Designing a minibinder against a DUF86 protein

The target, a DUF86 domain-containing protein from Candidatus Methanofastidiosa: MKNNVVYLKHIIDSINKIEEFTKFVNYGEFMKNNLVQSAVILNLEIIGETSKHIPLHIKERSFPFYWSFFEDLGNNLIQYYYEVDLELVWETINFRLPELKTQVMDLLCTLDE

The starting binder, 63 residues long: MTIKEKFEHAKQMYKLYLAILAAADDDDDDDADELLERADRLYELAESFQDQMLDAYEEQKDE

In silico complex, binder last:
Amino acid sequence: MKNNVVYLKHIIDSINKIEEFTKFVNYGEFMKNNLVQSAVILNLEIIGETSKHIPLHIKERSFPFYWSFFEDLGNNLIQYYYEVDLELVWETINFRLPELKTQVMDLLCTLDE
Amino acid sequence: MTIKEKFEHAKQMYKLYLAILAAADDDDDDDADELLERADRLYELAESFQDQMLDAYEEQKDE
């Protein structure tokens, strides 16, 4: 139980880090800024890998949210670092990452006793 | 320390973090608790390097 709280805390912190690096960064700036791109990719990799350590019965409480999307994205970013799909990364951090953050915060509220 | 060096240090700490998480999956009770505390410290250290990286980036942007 407390192990899951540590993992969820780290995922939240990695999401917050992505938000900090992309604060006031638009699409065009993101596509030209190798530093921001690299920081976002690193944190997405950490999110995906750390997610794998959370038990399935905990993840099922987030139904119908798909944790596997982020786990699969993290694997892809690690395996194909030469050829990163920056459009997918941009879509992920703007349209999917906020939902993950909500799910992780909800889980922390129910597990933090 | 340069921005690139700060980023490389963060990456190194996260690699160790992930290795410790993989070791903790062996489900050894007392060892798992110690490994998780070490993982938490490594994560915090990597986060600190990212904070330093962001601070340096903001300084260069303003110049």

The site is mostly helical. It combines a hydrophobic stretch of the target (Phe21, Leu35, Leu42, Ile46) with polar residues such as His10, Asp13 and Lys17, and the binder lays two helices across it. All structures and binding effects here are computed, not measured. Each candidate mutates the parent sequence, meaning the best binder so far, and is compared with it.

1. What happens with Tyr43→Trp and Gln50→Arg together? Prediction: a large loss. In the parent, Tyr43 hydrogen-bonds to target His10 and Ser14, and Gln50 to target Asn43. The model cannot place the mutant reliably. The larger side chains may disrupt these polar contacts, but their effects cannot be separated.

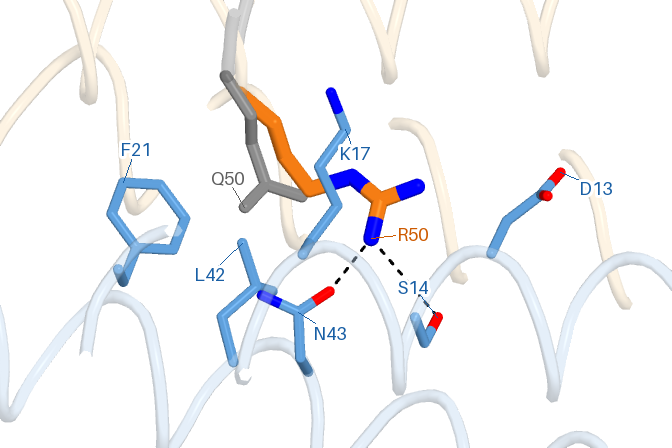
Gln50→Arg near target Lys17, Phe21 and Asn43, with the old side chain gray, the new one orange and target residues blue. Each close-up shows one of several predicted models, with close polar atoms joined by dashes; the text counts only contacts that most of the models share.

2. How do Asp40→Glu and Met53→Phe fare? Prediction: the modelled interaction gets weaker. Phe53 keeps methionine's contacts with target Phe21 and Leu35 and adds Ala39. However, Glu40 trades a hydrogen bond to target His10 for contact with Val6, and binder Tyr43 loses its bonds to target Ser14. The lost polar contacts may outweigh the extra packing.

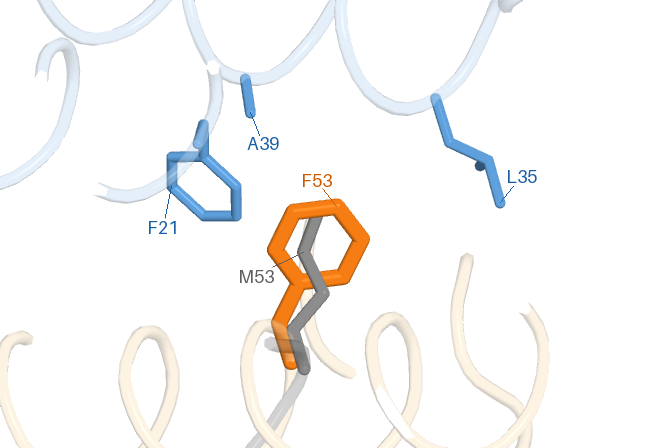
Met53→Phe with target Phe21, Leu35 and Ala39.

3. What does Leu36→Tyr do? Prediction: the candidate ranks worse. Leucine rests against target Asn3 and Tyr7, whereas tyrosine touches only Asn3. Binder Tyr43 again loses its bonds to target Ser14, suggesting that the bigger ring disturbs how the second helix sits.

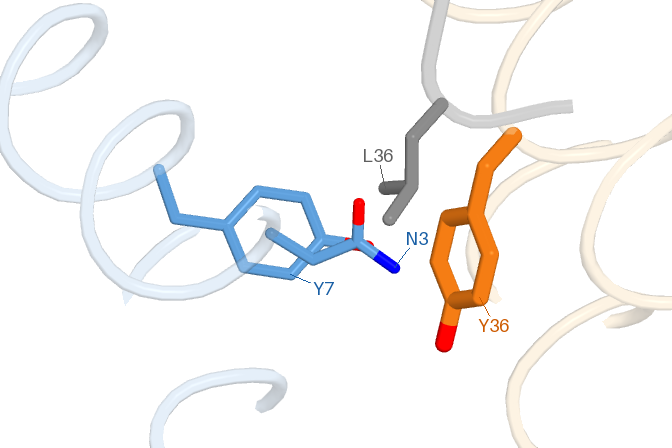
Leu36→Tyr with target Asn3 and Tyr7.

4. What about the charge reversal Glu47→Lys? Prediction: affinity is expected to decrease. Glu47 lies near the like-charged target Asp13, but also against the positive Lys17. Lysine hardly reaches either, so it probably gives up a useful acidic partner for Lys17 while gaining little from Asp13.

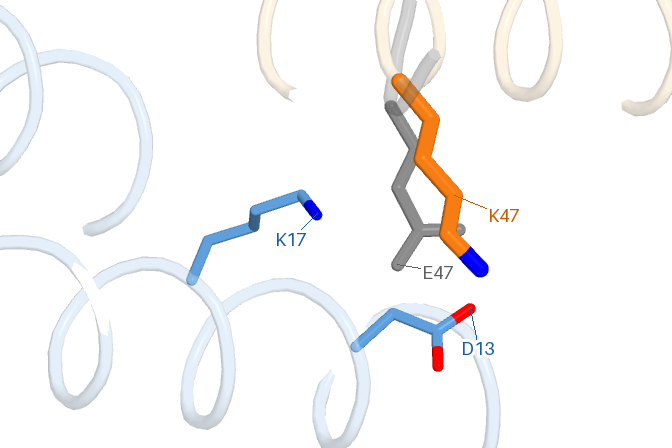
Glu47→Lys with target Asp13 and Lys17.

5. How does Lys11→Phe change things? Prediction: a gain in modelled binding. Lysine touches only target Leu42, while phenylalanine also reaches Glu45, Ile46, Glu49 and Ile78. The ring plausibly covers this partly hydrophobic patch better than a flexible, charged chain. The binder shifts, with its Tyr14 gaining a hydrogen bond to target Thr50 and its Asp25 losing one to target His53. Phe11 joins the parent sequence.

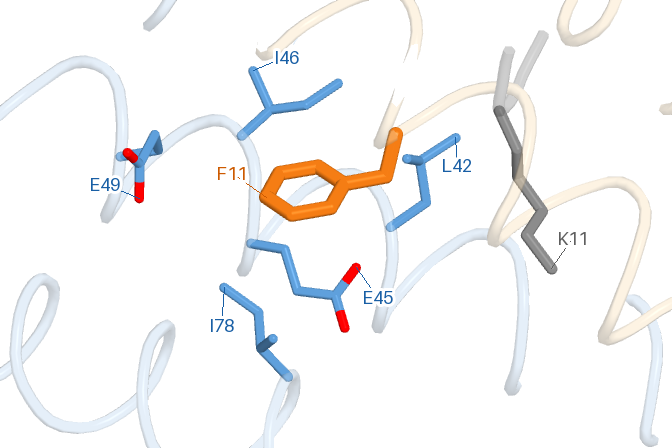
Lys11→Phe with target Leu42, Glu45, Ile46, Glu49 and Ile78.

6. What follows from Lys4→Asp? Prediction: the binder is less likely to bind, by the model. Lysine's long chain lies against target Tyr81 and Tyr82. The short aspartate instead hydrogen-bonds to target Asn34 and Ser38, which apparently does not make up for leaving the aromatic rings.

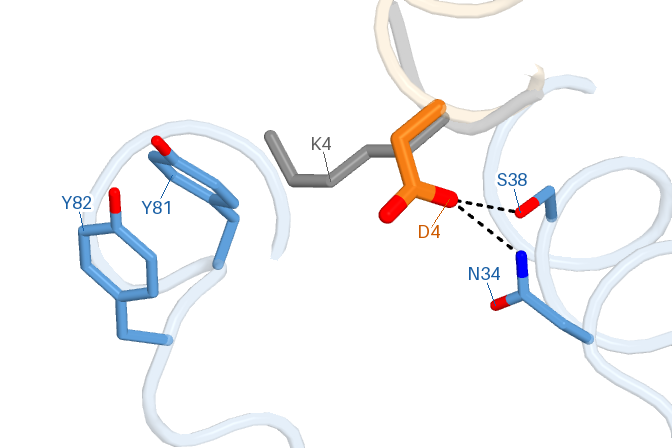
Lys4→Asp with target Asn34, Ser38, Tyr81 and Tyr82.

7. Where do Phe11→Val and Tyr43→Lys lead? Prediction: the candidate ranks far worse, and its position on the target is uncertain. Valine is probably too small to span the patch around target Leu42 and Ile78, and lysine removes the ring that sits on target His10. Either mutation could be responsible.

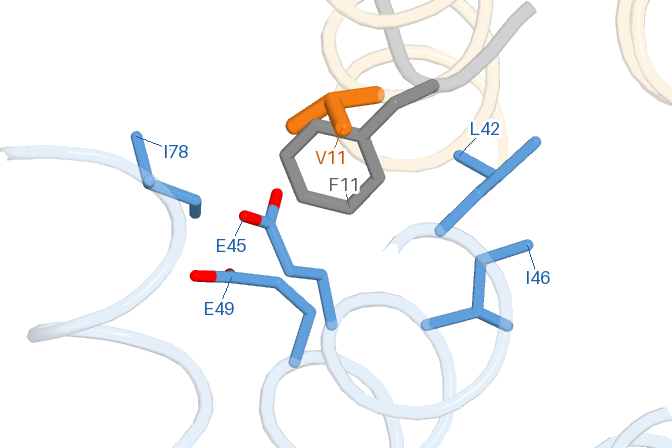
Phe11→Val with target Leu42, Ile46 and Ile78.

8. What is the effect of Lys4→Asn with Phe11→Met? Prediction: the modelled interaction gets much weaker. Asn4 bonds to target Ser38 but leaves Tyr81 and Tyr82, much as aspartate did. Met11 keeps target Leu42, Glu45 and Glu49 but misses Ile46 and Ile78. Both give up packing, so both may contribute.

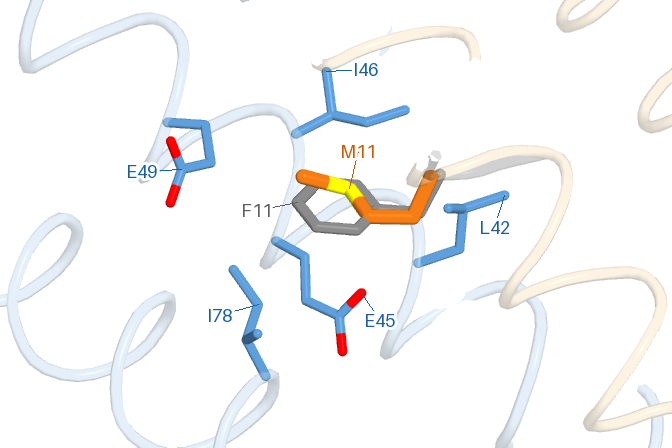
Phe11→Met with target Leu42, Glu45, Ile46, Glu49 and Ile78.

9. How do Lys4→Gln and Asp25→Glu compare? Prediction: essentially no change. Gln4 loses target Tyr82 but stays against Tyr81, with a backbone hydrogen bond, and Glu25 touches target Asn3 just as aspartate does. Length may matter more than charge at position 4. The parent sequence stays as it is.

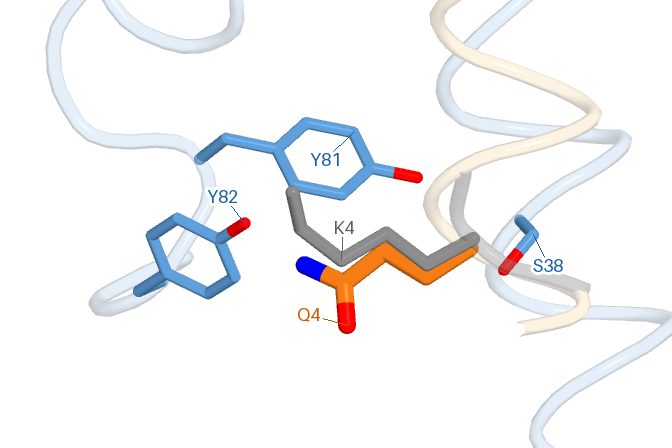
Lys4→Gln with target Ser38, Tyr81 and Tyr82.

10. What comes of Phe7→Trp and Leu21→Ile? Prediction: a steep fall in modelled affinity. Trp7 adds target Leu35 to phenylalanine's partners Ser38, Ala39 and Leu42, while Ile21 keeps leucine's contacts. Further away, binder Asp51 loses its salt bridge to target Lys17, and binder Met53 leaves target Phe21. The bulky tryptophan might displace the second helix, though it is not tested alone.

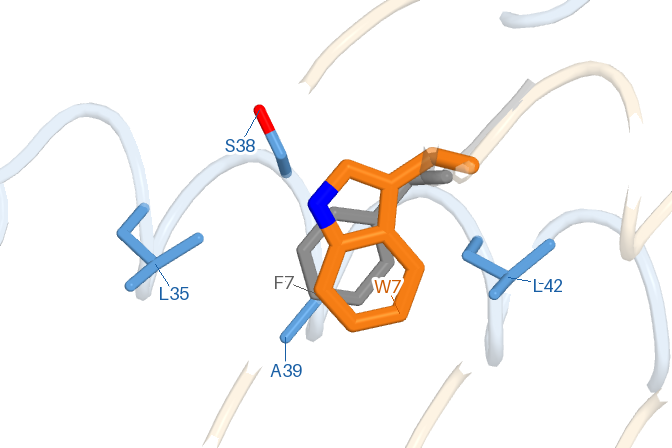
Phe7→Trp with target Leu35, Ser38, Ala39 and Leu42.

11. And Phe7→His? Prediction: the candidate ranks about level with the parent and is not kept. Histidine leaves target Ser38 and Ala39, keeps Leu42, reaches Ile41 and Tyr81, and hydrogen-bonds to Glu45. Meanwhile, binder Phe11 loses target Leu42 and Ile46, so the gains and losses seem to cancel.

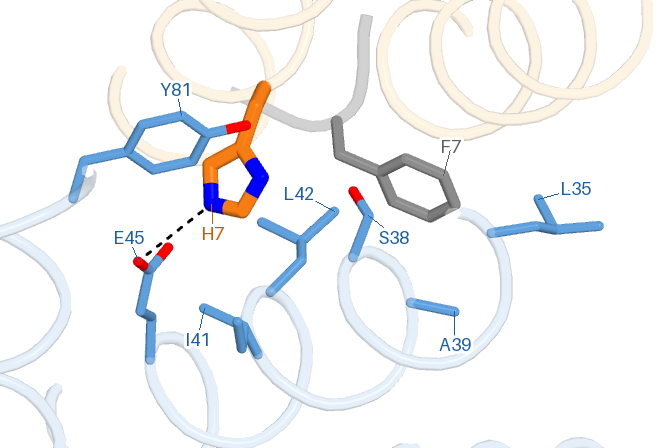
Phe7→His with target Ile41, Leu42, Glu45 and Tyr81.

12. What if a hydroxyl is added by Phe11→Tyr and another removed by Tyr17→Phe? Prediction: a large loss in expected affinity. Tyr11 no longer touches target Ile46 or Glu49. Phe17 still rests on target His10 but cannot hydrogen-bond to it, and binder Tyr43 loses its bond there too. This pair alone cannot show which mutation matters more.

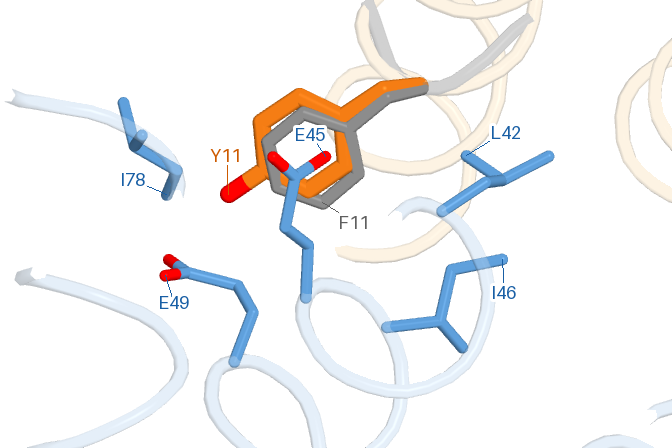
Phe11→Tyr with target Leu42, Glu45, Ile46, Glu49 and Ile78.

13. What does Asp40→Glu do by itself? Prediction: the candidate ranks worse. In the current parent, Asp40 has no lasting contact with the target, and neither does its replacement. Some packing rearranges elsewhere, but the contacts offer no clear explanation.

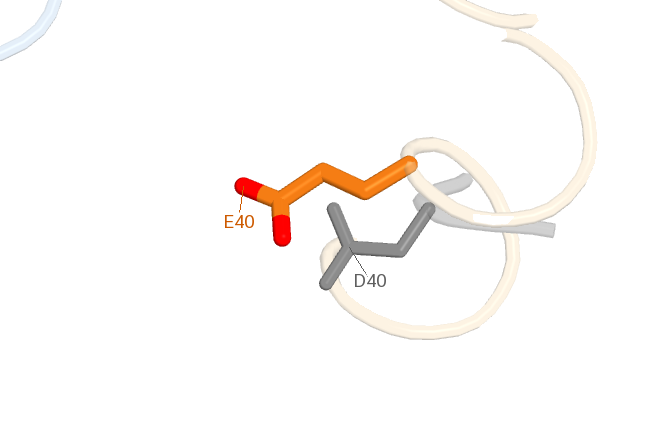
Asp40→Glu, with no target residue close enough to draw.

14. What does Tyr17→Phe do by itself? Prediction: the binder is far less likely to bind, by the model. The ring stays against target His10, but its hydrogen bond disappears, as does the one from binder Tyr43. The hydroxyl appears to hold a small polar network together. Its removal could also account for candidate 12, leaving the effect of Tyr11 unresolved.

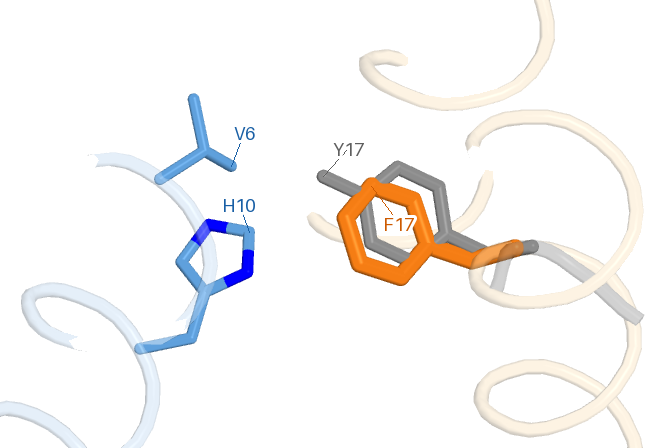
Tyr17→Phe with target Val6 and His10.

15. How does the pairing of Phe7→Val and Asp51→Arg turn out? Prediction: modelled affinity decreases. Val7 keeps target Ser38 and Leu42 but falls short of Ala39. Arg51 loses aspartate's salt bridge to the positive target Lys17 and finds no stable partner. Reduced packing and the charge reversal are both plausible causes.

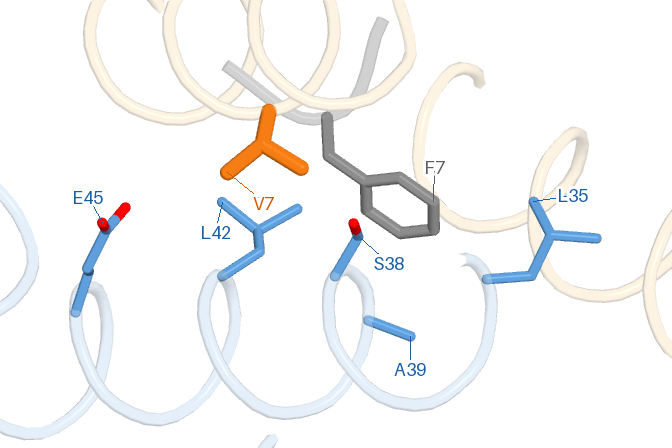
Phe7→Val with target Ser38, Ala39 and Leu42.

16. What results from Asp25→Glu with Tyr57→His? Prediction: the modelled interaction gets stronger. Glu25 now hydrogen-bonds to target Asn3 and Tyr7 and touches Met1. His57 keeps target Leu35 and Val36, gives up Val25, and both contacts Phe21 and hydrogen-bonds to its backbone. Glu25 was part of the neutral candidate 9, which hints at a role for histidine without isolating it. Both mutations enter the parent sequence.

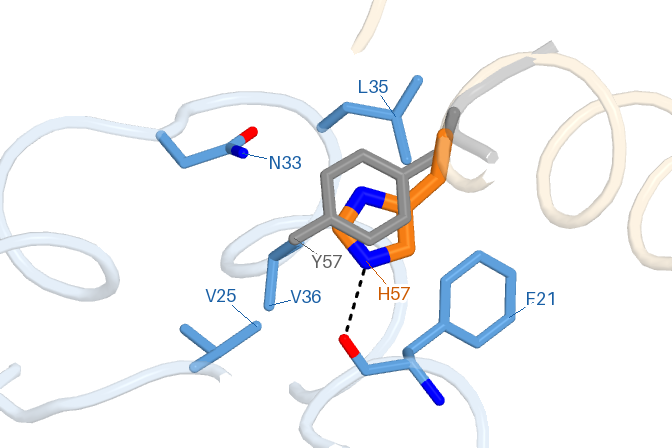
Tyr57→His with target Phe21, Val25, Leu35 and Val36.

17. What about Ala56→Leu and Lys61→Arg? Prediction: expected affinity increases. Alanine has no persistent target contact, while leucine reaches target Leu35. Arg61 stays against target Phe24 but drops lysine's hydrogen bond to the target Lys23 backbone. The added hydrophobic contact is a plausible explanation, although the two mutations are only tested together. Both are carried forward.

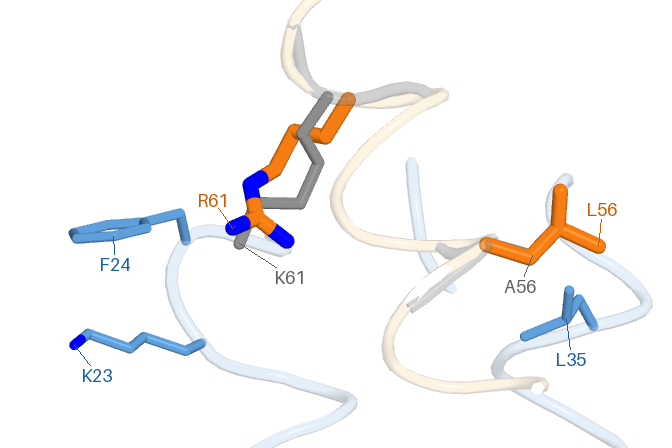
Ala56→Leu and Lys61→Arg with target Lys23, Phe24 and Leu35.

18. How does Leu21→Met fare? Prediction: no appreciable difference. Methionine keeps target Tyr7 but loses the packing and backbone hydrogen bond with Asn3. Binder Lys4 gains contacts with target Tyr81 and Tyr82, perhaps compensating. The parent keeps Leu21.

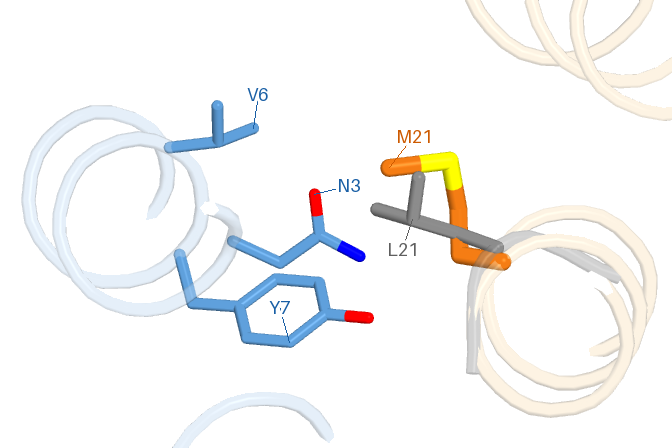
Leu21→Met with target Asn3, Val6 and Tyr7.

The best design is candidate 17, which carries Lys11→Phe, Asp25→Glu, Ala56→Leu, Tyr57→His and Lys61→Arg. It ranks far better than the starting binder, and its predicted interface is confident.

Its sequence: MTIKEKFEHAFQMYKLYLAILAAAEDDDDDDADELLERADRLYELAESFQDQMLDLHEEQRDE

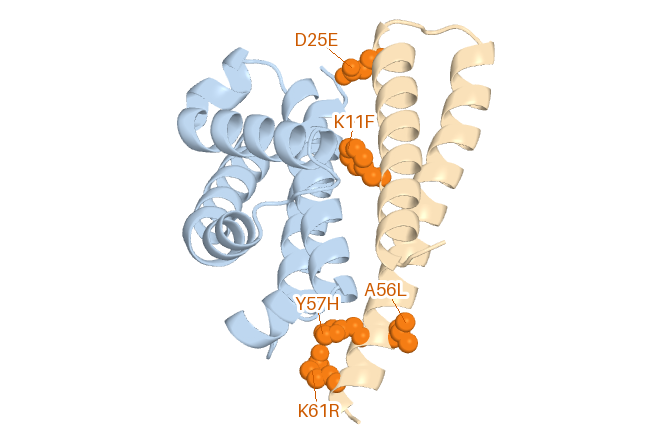
The final complex, with the target pale blue, the binder pale orange and side chains that differ from the start as orange spheres.

So what does this target want? On the binder's first helix, the predictions favor phenylalanine at position 11, covering target Leu42, Ile46 and Ile78, and tyrosine at 17, hydrogen-bonding to target His10. Position 7 accepts phenylalanine or histidine, and position 4 seems to need a side chain long enough to reach target Tyr81. Leucine or methionine serves at 21, and Glu25 supplies a hydrogen bond to target Asn3.

On the second helix, the predictions favor keeping Tyr43 against target His10, Gln50 bonded to target Asn43, and acidic residues at 47 and 51, where both form salt bridges with target Lys17. Binder Met53, Leu54, Leu56, His57 and Arg61 cover the hydrophobic surface formed by target Phe21, Phe24, Leu35 and Val36.

The models argue against removing the Tyr17 hydroxyl, placing positive charges opposite target Lys17, or using aspartate at 4, tyrosine at 36 or glutamate at 40. Smaller side chains at 11, tryptophan or valine at 7, and replacements for Tyr43 also look unfavorable, though that evidence comes only from paired mutations.